The surface this binder covers is built around a helical stretch of its target, an exonuclease domain-containing protein, together with a neighbouring strand and the loop that follows the helix. It offers a mixture of charged, polar and hydrophobic side chains. The binder is a 64-residue minibinder. All structures and binding effects described here are computed predictions, with no experimental measurement behind them.

Target sequence: MNTIWCDTETTGLEPENSGAFEIALLFARNGKVECERVFHLNPLNETILYHEEAYQTHKVTEEEICSYPPAEVIVPNIAEFLHQAIHVFGDGEKLKFAGYRCNFDYRHLKALFARYNLNLDDYFSCQFDAMDMVKKAVKQNTVPFLANLKLGTVCKSLNIKLENAHTALADIKATRQLCVELYKKGVTL

Starting binder sequence: MSREERMVRYARSSPLVRRAIRALGGDSPEVIRAFGRAQDRNPDKLASELPEEVQRELERERRR

Modelled complex:
Amino acid sequence: MNTIWCDTETTGLEPENSGAFEIALLFARNGKVECERVFHLNPLNETILYHEEAYQTHKVTEEEICSYPPAEVIVPNIAEFLHQAIHVFGDGEKLKFAGYRCNFDYRHLKALFARYNLNLDDYFSCQFDAMDMVKKAVKQNTVPFLANLKLGTVCKSLNIKLENAHTALADIKATRQLCVELYKKGVTL
Amino acid sequence: MSREERMVRYARSSPLVRRAIRALGGDSPEVIRAFGRAQDRNPDKLASELPEEVQRELERERRR
């Protein structure tokens, strides 16, 4: 199935009061990356706020986020990228949404789309969570004991370099490589 | 279906792409094929970002 790998950086945990400001999308088909793009946007408004604890994760200030292009311009561009993935690069079928703890990113992107009268479910038919692959690998003793399931910890265990952690593009490339390495070790979902 | 054929369908079905095509003078087969080639050279770009690249493709074709 044709796959979008996604990662986001957000202003908080809950999509009803926070928003994604960096969204990386990577379209893969038949094991090959066909296209990729990073979108930066200002999601903030009267109800979508910058939560200070988010700074500890990504180190991006509210001021920097406010300098990004408005969400009302960028969200239609994201939708067009997905439409091109389906119809120009793909085969016309809905895509698989993949990532590390990917439902977090899906919930944020879906809420963002909904604010601009778009439905993310129009583009995707299922999810693939790379963390589930890692959990299976641990259960099968295919990887050593992990202190936690954070992406950085797993990448270190598998000797996958994760430079520029907490940039969305670096994270999805590392996540995709992680799944490739686990597949080589016989882990499948 | 070939990639060019998919690009033709996409160009005619997408309001954003149709708007870009009108800015280049219409949806002639020559312009639509140039969009396809421009997209192939720039897989990470949106169609709305391609008009300059499409004009280069059209000039390249007309020099032949």
């Amino acid at each position: 199935m044709n796959t979008i790998w996604c990662d986001t950086e957000t202003t908080g945990l809950e999509p009803e009061n926070s928003g994604a400001f960096e969204i990386a999308l990577l379209f893969a088909r038949n094991g090959k990356v066909e296209c990729e793009r990073v979108f930066h946007l200002n999601p903030l408004n009267e109800t979508i706020l910058y939560h200070e604890e988010a700074y500890q994760t990504h180190k991006v200030t509210e001021e920097e986020i406010c300098s990004y292009p408005p969400a009302e311009v960028i969200v239609p561009n994201i939708a067009e990228f997905l439409h091109q993935a389906i119809h120009v690069f793909g085969d016309g079928e809905k895509l698989k949404f993949a990532g590390y703890r990917c439902n977090f990113d899906y919930r944020h992107l879906k809420a963002l789309f909904a604010r601009y009268n778009l439905n993310l479910d129009d583009y995707f038919s299922c999810q693939f969570d790379a963390m589930d692959m890692v959990k299976k690998a641990v259960k099968q003793n295919t990887v050593p004991f992990l202190a936690n399931l954070k992406l950085g910890t797993v990448c270190k265990s598998l000797n996958i370099k994760l430079e520029n952690a907490h940039t969305a593009l670096a994270d999805i490339k590392a996540t995709r490589q992680l799944c490739v390495e686990l597949y080589k070790k016989g882990v499948t979902l | 279906m070939s990639r060019e054929e998919r690009m033709v369908r996409y160009a005619r079905s997408s309001p954003l792409v149709r708007r870009a095509i009108r800015a280049l003078g219409g949806d002639s087969p020559e312009v639509i094929r140039a969009f396809g080639r421009a997209q192939d050279r720039n897989p990470d770009k949106l169609a709305s970002e391609l008009p300059e690249e499409v004009q280069r493709e059209l000039e390249r074709e007309r020099r032949r």

In the starting model, the binder's first helix lies against the target's helix, its third helix reaches the target's Phe89, and a loop running from Pro43 through Glu49 bridges the target's helix and strand. Each round alters the template, meaning the best design so far, and is compared with it. Substitutions are always in the binder.

Round 1 puts methionine in place of Leu46, a loop residue that nestles against the target's Arg37, Asn77, Glu80 and Phe81. The variant ranks lower, and the model cannot place it reliably on the target. Methionine is also hydrophobic, but it is longer, unbranched and more flexible, so the site may depend on leucine's shape as well as its greasiness.

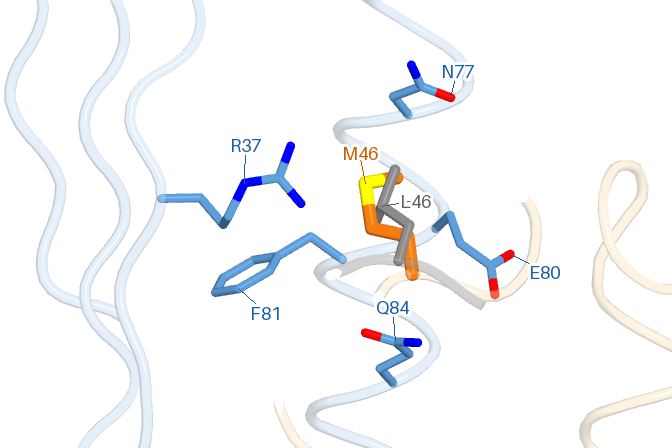
Methionine in place of Leu46 near Arg37, Asn77, Glu80 and Phe81, with the old side chain gray, the new one orange and target residues blue. Only one of the repeated predictions is pictured each time, with dashes for its possible hydrogen bonds; the text counts only contacts that most of the models share.

Round 2 combines alanine in place of Leu16, which only grazes the target's Glu80 from the second helix, with isoleucine in place of Pro43, which rests on the target's Phe89. The pair underperforms in silico and yields no dependable binding geometry. Losing proline could loosen the loop, and trimming leucine could weaken the binder's own core, but the two effects cannot be separated.

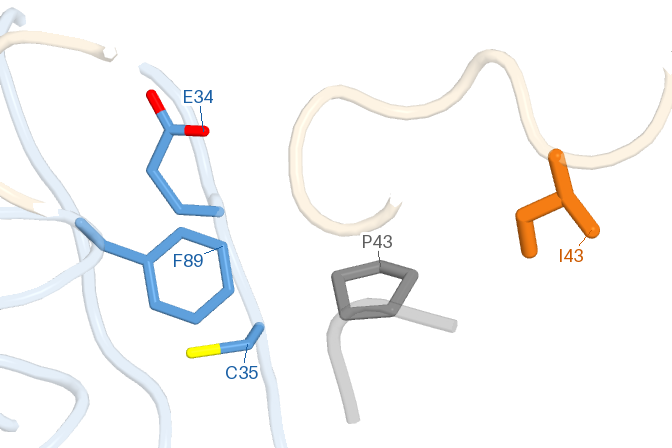
Isoleucine in place of Pro43, with the target's Glu34, Cys35 and Phe89.

In round 3, alanine in place of Leu46 comes with glutamine in place of Glu49. The leucine sits beside the target's Phe81, and the glutamate forms a salt bridge with the target's Arg37. This design is predicted to bind more weakly, and its position is uncertain. Alanine gives up most of leucine's hydrophobic surface and glutamine gives up the charge, so either could be responsible.

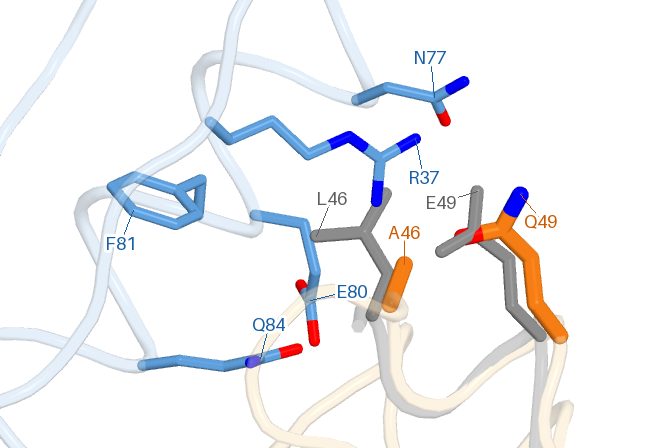
Alanine in place of Leu46 and glutamine in place of Glu49, near the target's Arg37, Asn77, Glu80 and Phe81.

Round 4 tries leucine in place of Lys45, whose backbone makes a hydrogen bond to the target's Gln84. It ranks lower, with no trustworthy model of the complex. The contacts do not explain this, since leucine has the same backbone groups. Perhaps the side chain influences the loop's conformation.

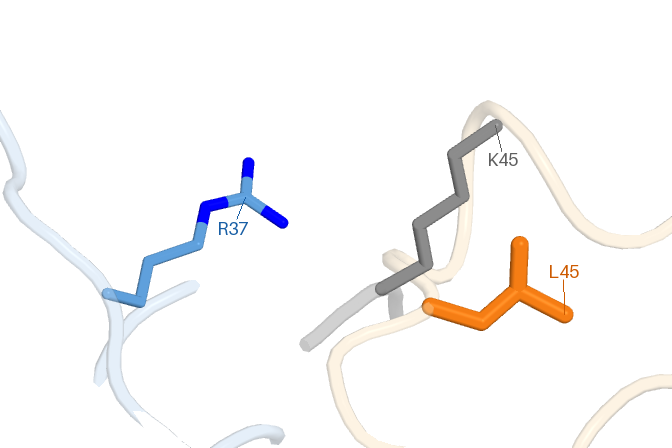
Leucine in place of Lys45, with the target's Arg37.

Round 5 turns to the first helix, with histidine in place of Tyr10. The tyrosine hydrogen-bonds to the target's Glu80 and Gln84 and lies against His83, Gln84 and Val88. The ranking is essentially unchanged, and the template keeps tyrosine. Histidine preserves the packing but hydrogen-bonds to His83 instead, which suggests that a ring on this patch matters more than tyrosine's particular polar partners.

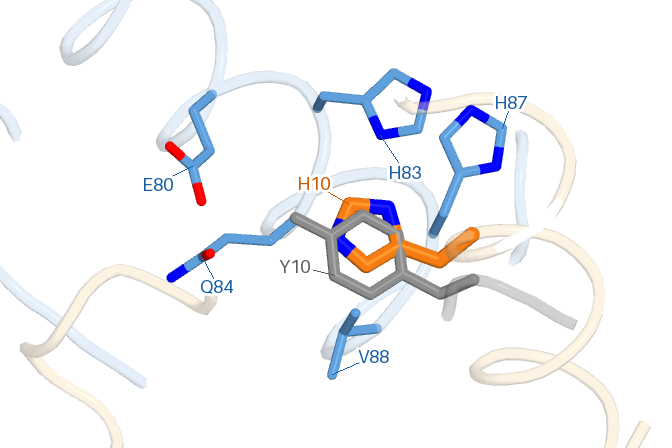
Histidine in place of Tyr10, among the target's Glu80, His83, Gln84 and Val88.

Round 6 pairs asparagine in place of Val17, at the fringe of the target's Glu80, with histidine in place of Gln39, which leans on the target's Phe89 from the third helix. Predicted binding is weaker, and no convincing arrangement emerges. A polar asparagine may disturb the packing of the second helix, or histidine's rigid ring may fit poorly beside Phe89.

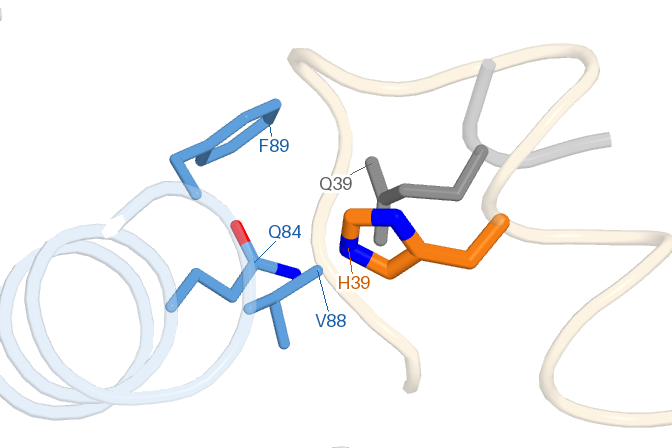
Histidine in place of Gln39, with the target's Gln84, Val88 and Phe89.

Round 7 has alanine in place of Val17, again just brushing the target's Glu80, and glutamate in place of Ala47, whose backbone hydrogen-bonds to the target's Gln84. The variant underperforms in silico and cannot be positioned with confidence. A new negative charge near Glu80 could be repelled, although the smaller side chain at 17 is also a possible cause.

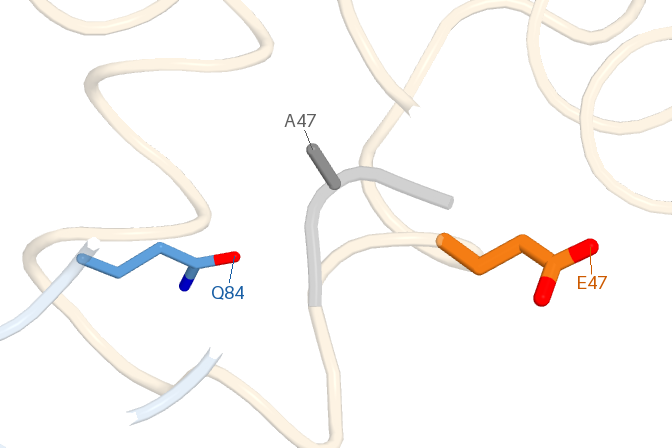
Glutamate in place of Ala47, beside the target's Gln84.

Round 8 brings tyrosine in place of Arg6, which lies near the like charge of the target's Arg29, and isoleucine in place of Glu49, the salt-bridge partner of the target's Arg37. The result ranks lower, with an unresolved binding mode. Any relief of repulsion at position 6 appears insufficient. As in round 3, the salt bridge is removed in a losing design, but again alongside another change.

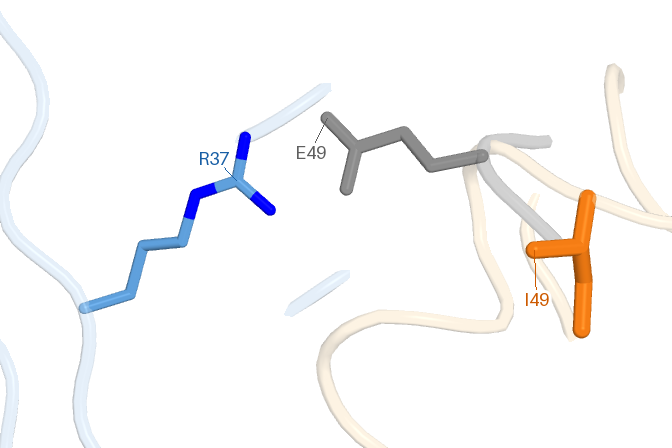
Isoleucine in place of Glu49, next to the target's Arg37.

Round 9 tests asparagine in place of Gln39, the neighbour of the target's Phe89, together with isoleucine in place of Leu46, in its niche among Arg37, Asn77, Glu80 and Phe81. The model predicts weaker binding and gives no reliable placement. Asparagine has a shorter reach, and isoleucine branches closer to the backbone than leucine. The result fits a shape preference at 46, though only round 1 isolates that position.

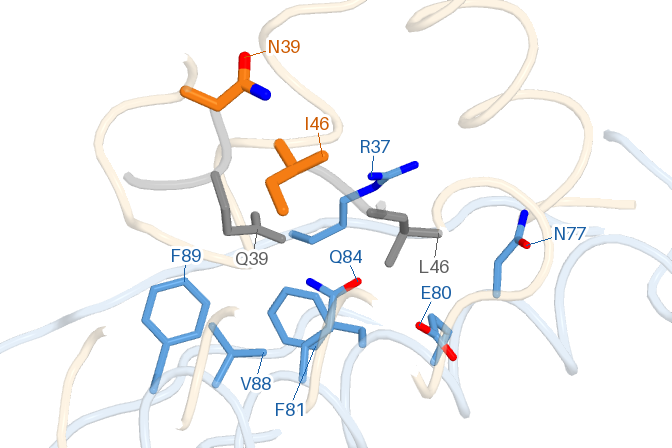
Isoleucine in place of Leu46 and asparagine in place of Gln39, with target residues including Arg37, Phe81 and Phe89.

Round 10 puts tryptophan in place of Tyr10, the ring that covers the target's His83, Gln84 and Val88 and hydrogen-bonds to Glu80 and Gln84. This variant outperforms the template in silico and replaces it. Tryptophan loses those hydrogen bonds but keeps the packing and extends it to His87. Elsewhere, the binder's Arg6 gains a hydrogen bond to the backbone of His87 and contact with Asp91, while its Val17 settles against Glu80. Since the smaller histidine only matched tyrosine, the broader ring is the likely advantage.

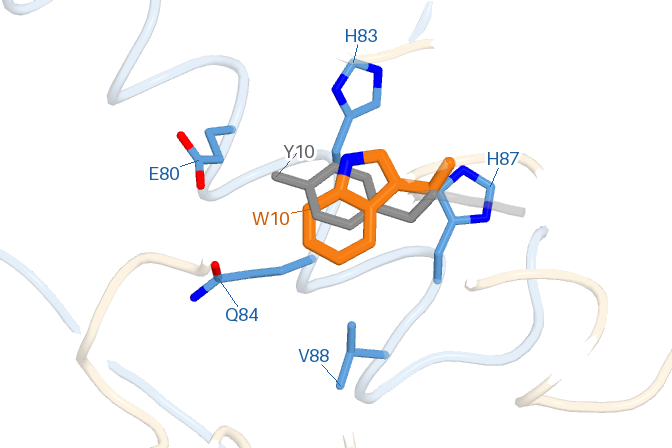
Tryptophan in place of Tyr10, with the target's His83, Gln84, His87 and Val88.

Round 11 tries tyrosine in place of Ser48, which hydrogen-bonds to the target's Glu80 through both backbone and side chain. The design ranks far lower and has no credible docked position. In this template, the loop may be unable to accommodate a large ring or to spare serine's hydrogen bonding.

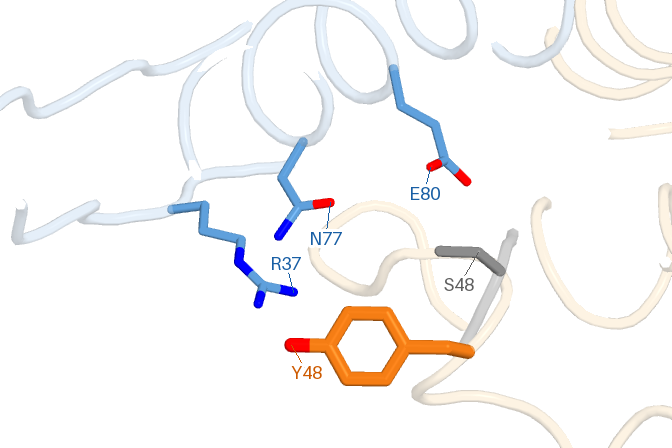
Tyrosine in place of Ser48, near the target's Arg37, Asn77 and Glu80.

Round 12 joins asparagine in place of Asp44 with isoleucine in place of Ala47. The aspartate lies against the target's Glu36 and hydrogen-bonds to its backbone, while its own backbone bonds to Arg37. In the current template, the alanine's backbone bonds to Glu80. The pair is predicted to bind more tightly, and both substitutions are carried forward. Asn44 keeps aspartate's contacts without placing a negative charge beside Glu36. Ile47 adds packing against Glu80 and a backbone bond to Gln84, while the binder's Val17 loses its contact with Glu80. Reduced repulsion, added packing or both could account for the gain.

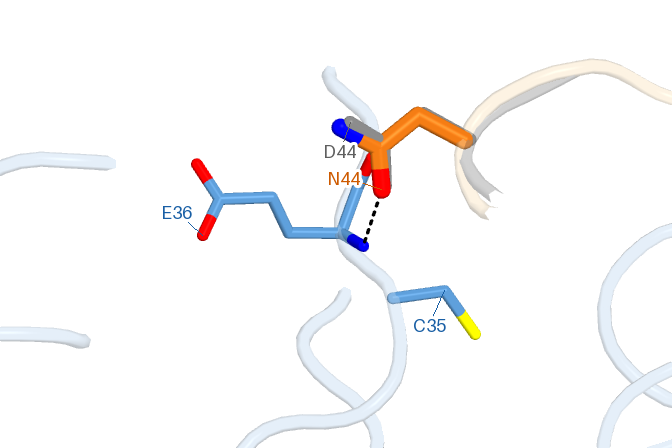
Asparagine in place of Asp44, with the target's Cys35 and Glu36.

Round 13 introduces leucine in place of Gln39, now touching the target's Val88 and Phe89, and tyrosine in place of Ser48, still hydrogen-bonded to Glu80. This combination ranks far higher and becomes the template. Leu39 lies against Gln84 and Val88, while Tyr48 hydrogen-bonds to Asn77 and rests on Asn77 and Glu80. The binder's Ile47 lets go of Glu80, and its Trp10 and Ser14 gain hydrogen bonds to that residue.

The same tyrosine fared very badly in round 11, so its effect seems to depend on context. Leu39, Asn44 and Ile47 were all absent then, and any of them might help the loop accept it. Leucine is not tested alone, so neither substitution can take sole credit.

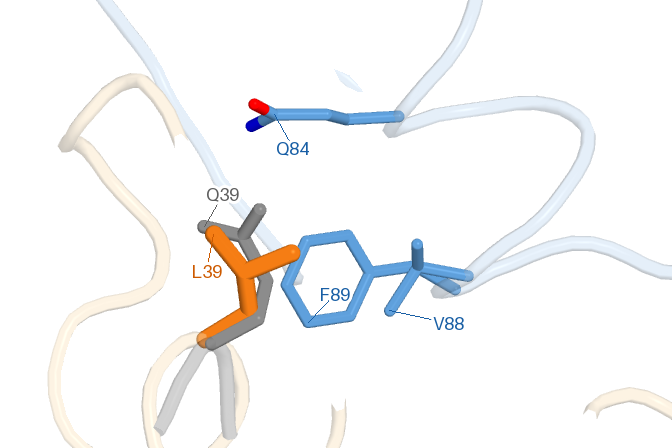
Leucine in place of Gln39, with the target's Gln84, Val88 and Phe89.

Round 14 uses valine in place of Asn44, which links to the target's Glu36 and Arg37, and tyrosine in place of Lys45, whose backbone bonds to Gln84. Predicted binding is much weaker, and the model finds no dependable arrangement. Valine's side chain cannot hydrogen-bond to the strand, and tyrosine may crowd the loop. Because replacing Lys45 alone was unfavorable in round 4, valine need not be the cause.

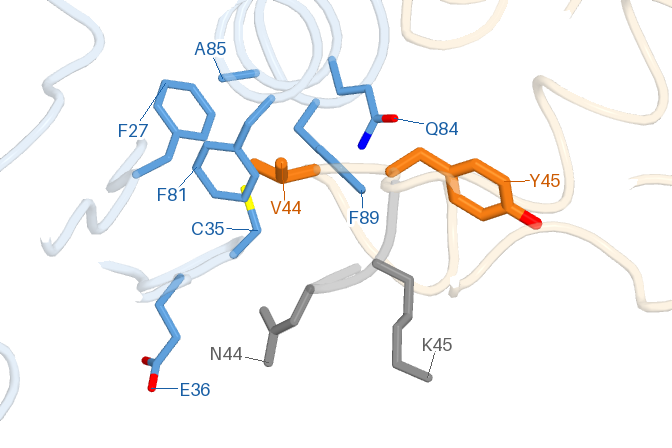
Valine in place of Asn44 and tyrosine in place of Lys45, with target residues including Glu36, Phe81, Gln84 and Phe89.

Round 15 puts alanine in place of Arg3, which lies along the target's Val88 and hydrogen-bonds to its backbone. The variant underperforms by a wide margin in silico, leaving its placement in doubt. Alanine can supply neither arginine's reach nor its side-chain hydrogen bond, so Arg3 probably helps fasten the first helix to the target.

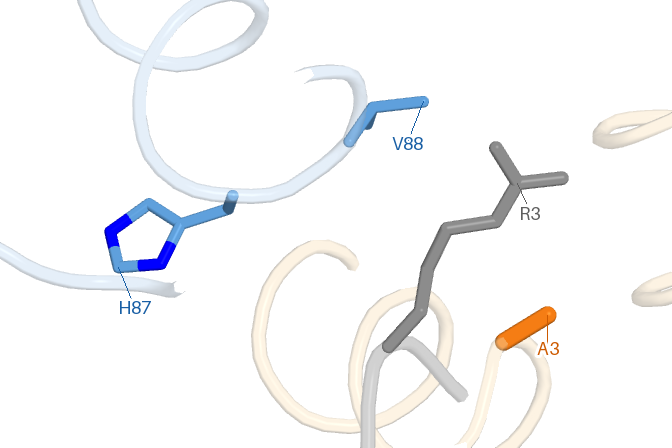
Alanine in place of Arg3, near the target's His87 and Val88.

Round 16 tries phenylalanine in place of Leu39, which sits against the target's Gln84 and Val88. It ranks much lower, and the complex is not modelled with confidence. Both residues are hydrophobic, so the likely problem is a ring too large or rigid for this space.

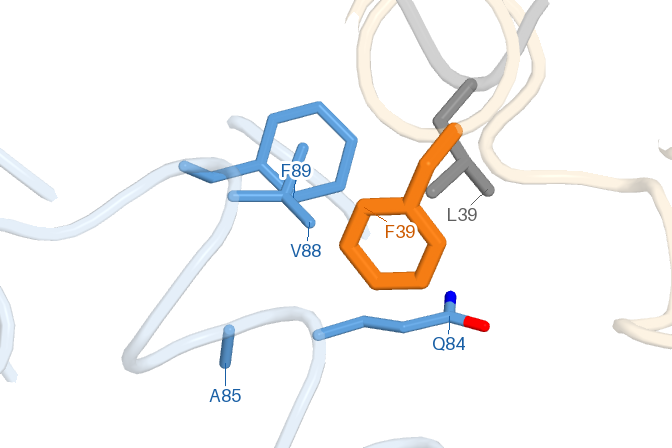
Phenylalanine in place of Leu39, with the target's Gln84, Ala85, Val88 and Phe89.

The best design overall is the one from round 13, carrying Trp10, Leu39, Asn44, Ile47 and Tyr48. It ranks far higher than the starting binder, and its interface is predicted with confidence.

Final binder sequence: MSREERMVRWARSSPLVRRAIRALGGDSPEVIRAFGRALDRNPNKLIYELPEEVQRELERERRR

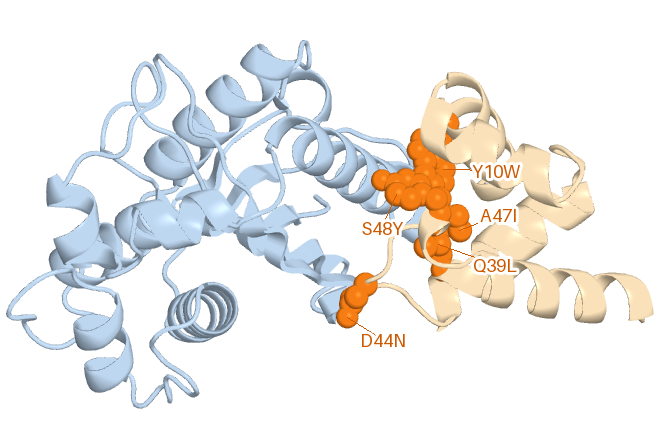
The final complex, with the target pale blue, the binder pale orange and side chains that differ from the start as orange spheres.

Along the target's helix, the predictions favor a broad aromatic ring at binder position 10, covering His83, Gln84, His87 and Val88, and a medium-sized aliphatic side chain at 39. They favor keeping Arg3, whose long side chain reaches the backbone of Val88. In the best model, the binder's Arg6 also bonds to the target's backbone, Met7 rests on Val88 and Ser14 bonds to Glu80, though none of these is tested alone.

In the binder's loop, the predictions favor leucine at 46 against the target's Phe81 and lysine at 45. With less certainty, since the evidence comes from paired changes, they favor proline at 43, a neutral hydrogen-bonding amide at 44, isoleucine at 47 and an acid at 49 facing Arg37. Tyrosine at 48 is favored only in the company of Leu39, Asn44 and Ile47. The changes to avoid are a bulky ring at 39, truncation of Arg3, replacement of Leu46 even by a similar side chain and, more tentatively, negative charge beside the target's Glu36 or Glu80.